Researcher: The target is adenylate kinase from Agathobacter rectalis: MKIIMLGAPGAGKGTQAKQIAAKYSIPHISTGDIFRANIKNGTELGKKAKTYMDQGALVPDELTCDLVMDRIQQDDCKNGFVLDGFPRTIPQAKALDDALTKIGEKMDYAIDVDVPDENIVNRMGGRRACLNCGATYHIVFNPTKVEGKCDACGADTVLRDDDKPETVQKRLAVYHEQTQPLIEYYDKQGILKSVDGTKPMDEVFSAIVGILGE

The starting design is a 92-residue minibinder: SRYRRKRRRLVQLLASLLEKVEEKGWAEVVEEFKPQIEEIFALLELFDPQDDELDELKQQFRQLYKNPDRSPASQEKVIEIIEDLMIIVAIM

Predicted complex (target, then binder):
């Protein structure tokens, strides 16, 4: 079962990806983790990637795809995997599809956790963070015991600059421009499945399990 | 794409900042290179945080920027954050 996770910032995509990975006993795969592991272990692909970054250069999409393909062909991926954060662009999606075809494979689902922009703005606007210890809260869904004070360390909680409505709107505009075309790409392939991400987390997960099957 | 040039600029700024932090220490870098750090934050806002780690790293970086100190722990943490940001931005 080969799954791509899609969703806007704050939609809950990462939480759902982890729950899917746990339920179906398949890896949750992030490209950042793949690169860090290869760089740390000094693999040939990791050394190539580090050379680009040390020179202030971007890593070519071909190298990123090679690292992803190397990871998904490992034994723990034989029953499938959940890709989170890759592909991010149409060229990357095409490169992944071409590479999978060469080994007789294809993606099974692209799961879109669909949340309207105004719901994301409201969710992020309620988030509070402790800058002292890094704990996070939400004024409605996970409030502190004492308003404005971290439960863990007692320091003030703050609304982060990134969570302010105007900043969240900019983040959403980037998402709609850069990543939303993937929705259409996978819809044209007939593998896009959208779920209502405005529901409670357990209901969203149940809807995804209904799509993926038991 | 239109963001490719901005991504390259961001990786270059992060690599440059890393060298400065290793040479001078974080507290001095914050004092001397504020425009460069502000440009890094502005460029980071242009990228979709589909990766939850990017959001977490941006938050930790802002925290260390707002409250700089000379401790070896903060120095090591800043270096780790800059290195991890470089990875994520370079592979987008």

How does it sit?

Modeller: Every structure and binding outcome here is predicted rather than measured. Binder helix 1 lies against target G56 and L58, and helix 4 covers target F35, M53 and V59. Helix 2 reaches target P9, K13 and Y175, while binder D51, E53 and D55 pair with target R88, R36 and R171, respectively.

Researcher: What does Q50N+Q63G+I87L do to the binder?

Modeller: The calculation is indifferent. In helix 2, N50 still hydrogen-bonds to target K13, and in helix 4, L87 keeps most of isoleucine's hydrophobic contacts. G63, in helix 3, loses a hydrogen bond to the target's L131 backbone. The starting design remains the parent sequence, the base for new edits.

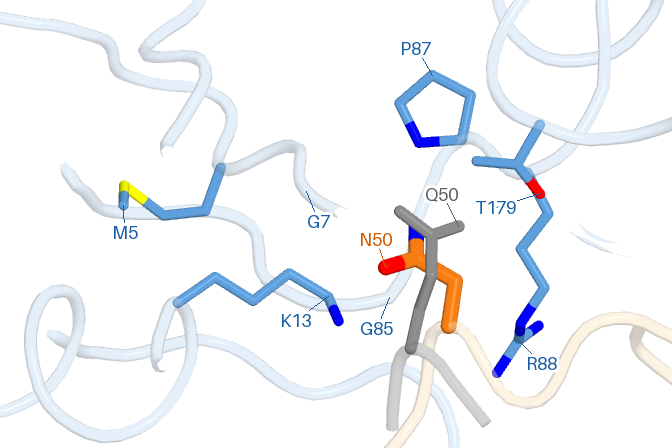
Q50N is shown with the old side chain gray, the new one orange and target residues, including K13 and T179, blue. These views use one predicted model apiece and draw its polar contacts as dashes; only those that persist from model to model count as bonds in the text.

Researcher: And R2Y?

Modeller: Binding is about as likely, by the model, so it is not kept. This loop position loses its salt bridge to target E177, and tyrosine finds no lasting partner. The bridge may be dispensable, though new helix 2 contacts could compensate.

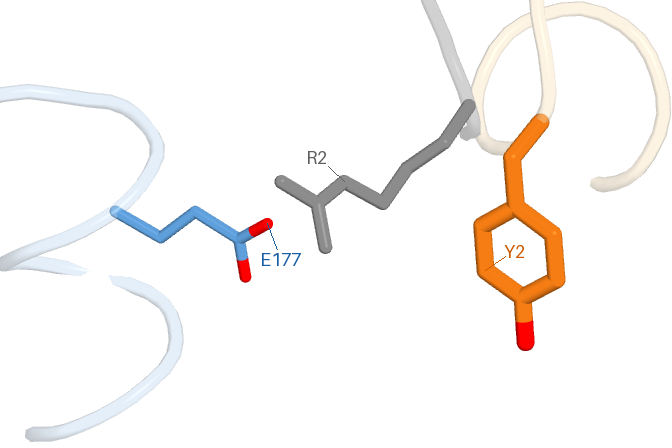
R2Y is shown with target E177.

Researcher: What about R7Y+D55S+I87W?

Modeller: It is neither favored nor disfavored, and the parent sequence stays. Y7 extends helix 1's contact to target G56 and A57. S55 trades a salt bridge for hydrogen bonds to target D162 and R171, and W87 keeps target F35 while reaching T31 and L67. The binder shifts, losing some contacts and gaining others.

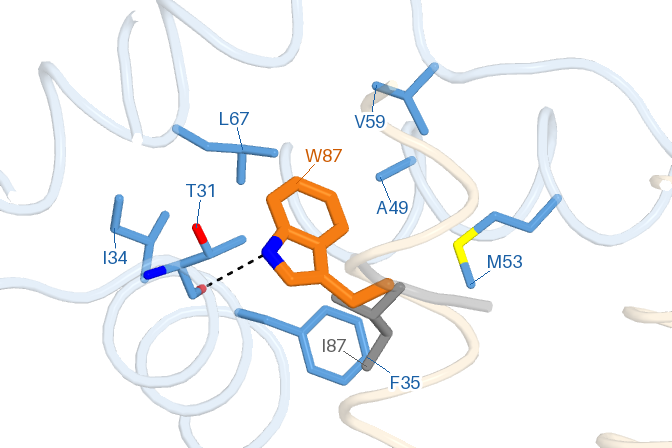
I87W is shown among target T31, F35, M53 and L67.

Researcher: How does P49A+I91T fare?

Modeller: The calculation favors it, and both edits enter the parent sequence. Proline in helix 2 rests on target P9, whereas alanine only grazes target P9 and R171. In helix 4, the smaller, more polar T91 keeps target F35 and V59 but leaves T31. These contacts don't explain the gain, and neither edit can be credited alone.

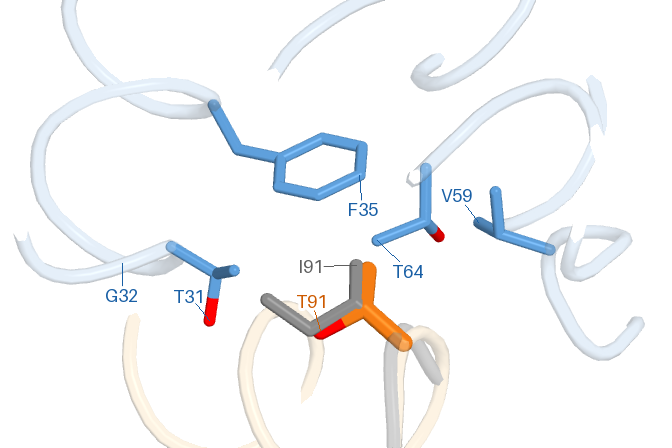
I91T is shown with target T31, F35 and V59.

Researcher: And D52N+D84E+A90Y?

Modeller: That variant is far less likely to bind, by the model, and is dropped. It has no reliable placement on the target. In the parent sequence, binder D52 has no steady partner, binder D84 pairs with target R36, and A90 sits against target M53, backbone hydrogen-bonded to target V59. Tyrosine may be too bulky for so close an approach, but the other edits could contribute.

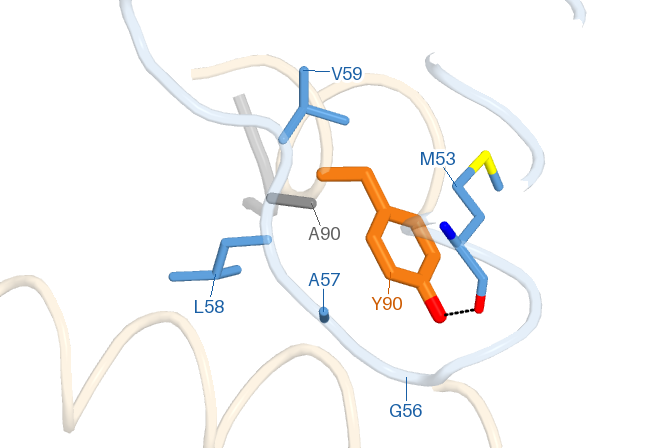
A90Y is shown with target M53, L58 and V59.

Researcher: What happens with Q50E+D51Y+A90F?

Modeller: It is strongly disfavored by the calculation and discarded. E50 gains a salt bridge to target K13, but Y51 forfeits the loop's bridge to target R88. F90 touches target M53 and V59 without alanine's backbone hydrogen bond. Either loss could plausibly matter.

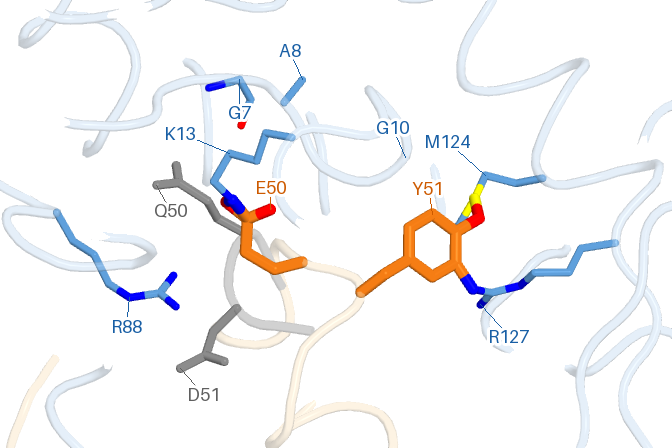
Q50E+D51Y is shown with target K13, R88 and R127.

Researcher: And F47Y alone?

Modeller: Predicted binding is essentially unchanged, so F47 stays. This helix 2 ring skims target V174 before and target R171 after, apparently giving the added hydroxyl little to do.

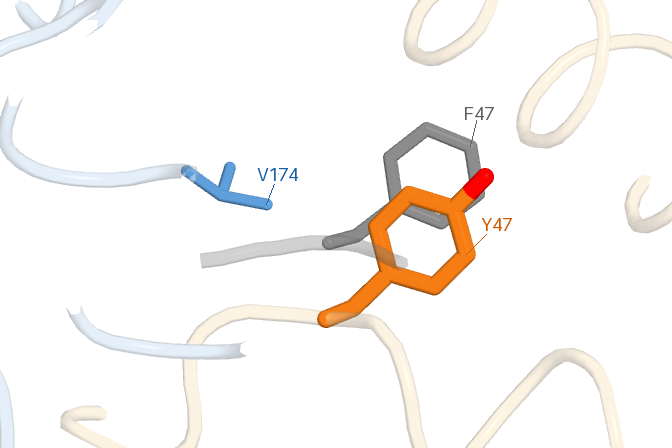
F47Y is shown with target V174.

Researcher: What does D48W+Q50W+T91Y give?

Modeller: The model rates it level with the parent sequence, which stands. W48 firms up light contacts with target P9 and R171, and W50 leaves target K13 for R88 and Q178. Y91 keeps target F35 and hydrogen-bonds to target R88. Together, the larger rings find partners without a net advantage.

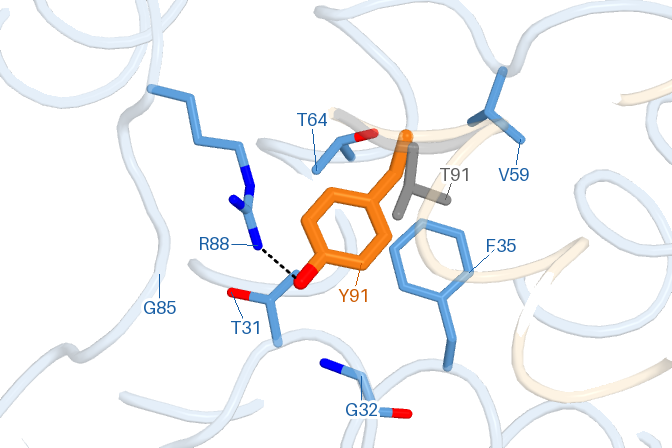
T91Y is shown among target T31, F35, T64 and R88.

Researcher: How about A49H+Q50E+Q63Y?

Modeller: The calculation has no real preference, and nothing carries forward. H49 gains a hydrogen bond to target R88, but E50 leaves target K13 and sits near the like charge of target D84. Y63 loses target L131. Gains and losses may cancel.

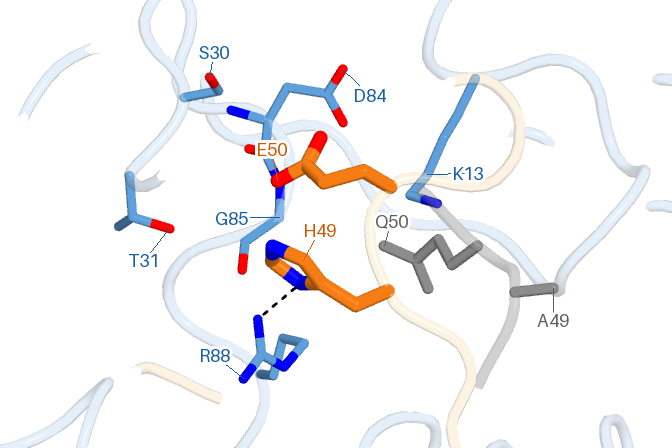
Q50E+A49H is shown near target K13, D84 and R88, with the old binder laid onto the new pose.

Researcher: And R2N?

Modeller: It is about equally likely to bind, by the model, so R2 remains. Asparagine, like tyrosine, gives up target E177 while contacts appear elsewhere, again suggesting that this salt bridge is optional.

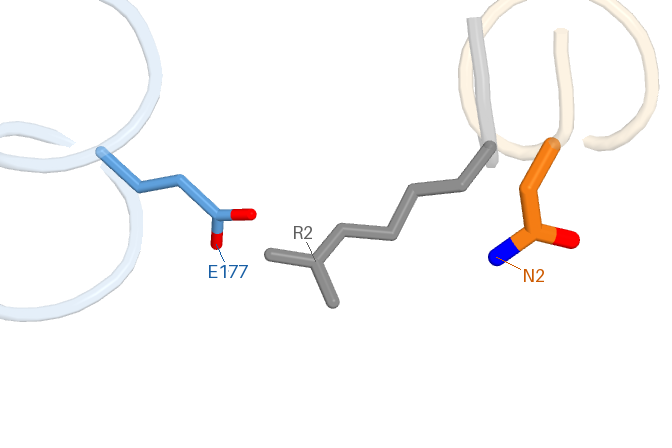
R2N is shown with target E177.

Researcher: What does D51L+E53I+A90L do?

Modeller: The calculation heavily disfavors it, and it is not kept. No dependable pose emerges. The edits remove the acids that pair with target R88 and R36 and enlarge A90 beside target M53 and V59. Lost charge pairing and crowding are both plausible, but cannot be separated.

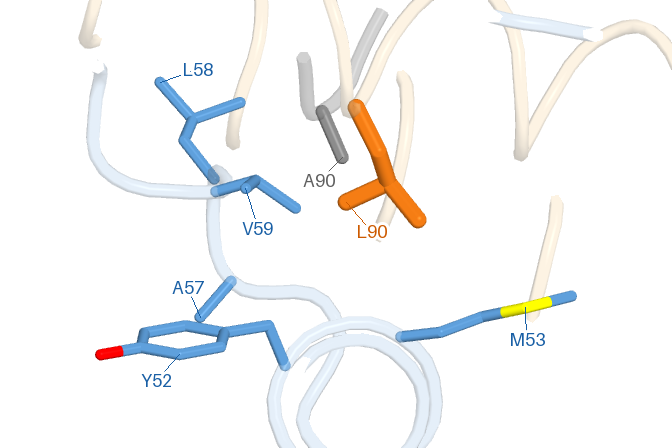
A90L is shown with target M53, L58 and V59.

Researcher: What about E45F?

Modeller: This variant is more likely to bind, by the model, and becomes the parent sequence. The helix 2 glutamate sits near target D162, another negative charge. Phenylalanine instead lies against target T167, K170 and R171. Lysine and arginine have long hydrocarbon stems that can support a ring, so the edit probably both relieves repulsion and improves packing.

Nearby, binder A49 settles onto target P9, and binder D48 pairs with target R171 while nearing target D162. That salt bridge also appears in variants with no gain, so it is unlikely to be the whole explanation.

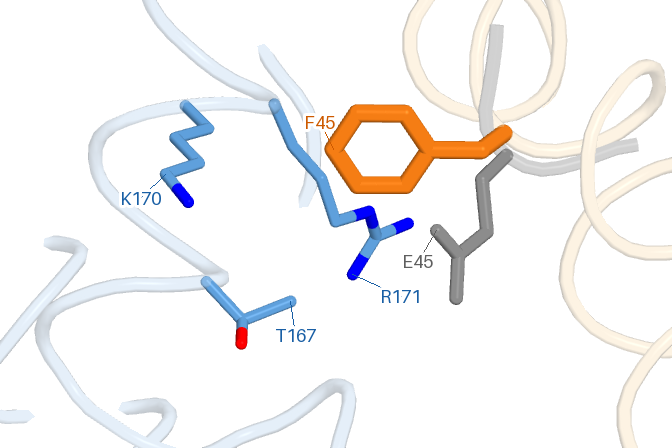
E45F is shown with target T167, K170 and R171.

Researcher: And V11A?

Modeller: By the model, binding becomes less likely, so V11 stays. In helix 1, valine rests on target G56, while alanine only brushes that loop. Glycine leaves its backbone exposed, and valine's extra methyl groups probably supply the reach to cover it.

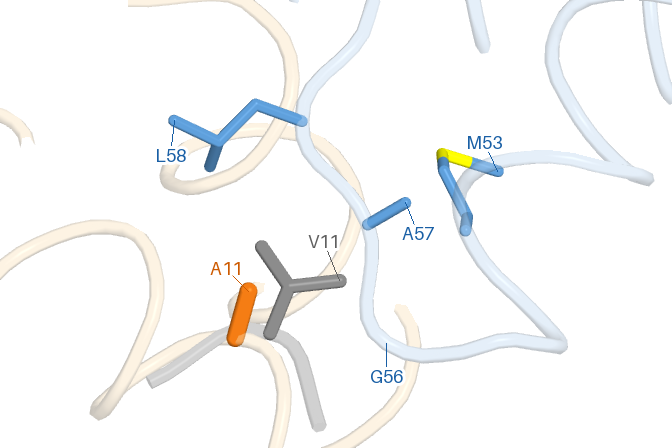
V11A is shown with target G56, A57 and L58.

Researcher: How does R8Q+Q50L+R62K do?

Modeller: It is favored by the calculation, and all three edits join the parent sequence. Q8 keeps helix 1 against target L58 and adds a hydrogen bond to the target's G56 backbone. L50 exchanges a hydrogen bond to target Q178 for nonpolar contact spanning target Y175 and Q178. K62 preserves helix 3's salt bridge to target D162. The new contacts may help, though no edit is isolated.

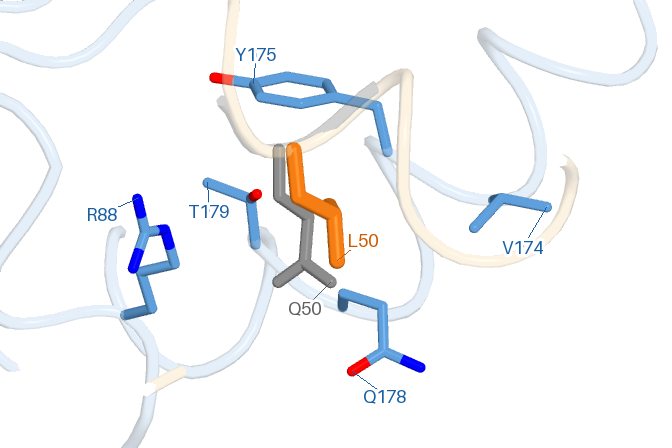
Q50L is shown with target Y175, Q178 and T179.

Researcher: What about A15V+D52E?

Modeller: The predicted outcome hardly moves, and neither edit is adopted. In helix 1, V15 only skims target M53, D54 and G56, as alanine does. In helix 3, E52 swaps faint contact with target P9 and K13 for faint contact with target G14.

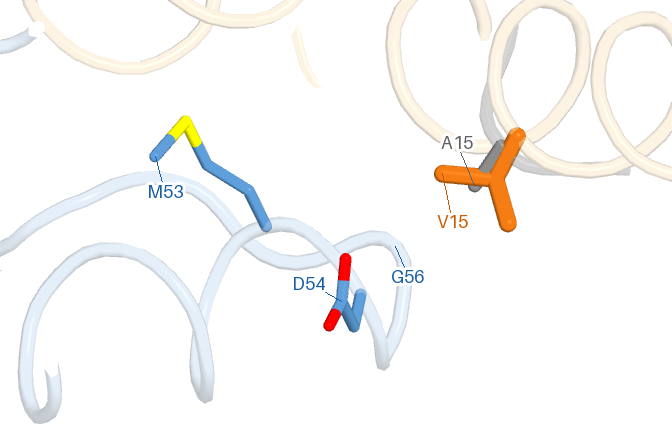
A15V is shown with target M53, D54 and G56.

Researcher: Which design comes out best overall?

Modeller: The one carrying R8Q+E45F+P49A+Q50L+R62K+I91T, which is far more likely to bind than the start, by the model: SRYRRKRQRLVQLLASLLEKVEEKGWAEVVEEFKPQIEEIFALLFLFDALDDELDELKQQFKQLYKNPDRSPASQEKVIEIIEDLMIIVATM

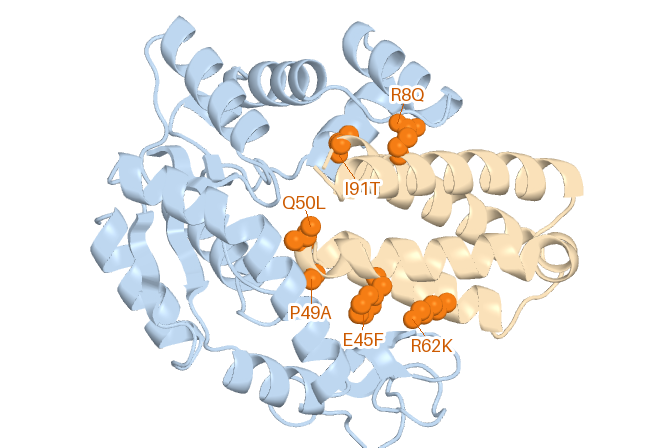
The final complex is shown with the target pale blue, the binder pale orange and side chains that differ from the start as orange spheres.

Researcher: So what does this target want from a binder?

Modeller: The predictions favor phenylalanine over an acid at binder position 45, against target T167, K170 and R171, and valine over alanine at 11, against target G56. Single edits support both. Binder A49 with T91, and Q8 with L50 and K62, are favored only as groups.

The favored design also keeps a hydrophobic side chain at 87 against target F35 and M53, a small alanine at 90, and acids at 51 and 53 facing target R88 and R36. The predictions argue against enlarging 90 or removing the acid at 51, although those changes always come with others. Binder positions 2 and 47 tolerate the edits tried, and extra aromatic bulk is not in itself an advantage.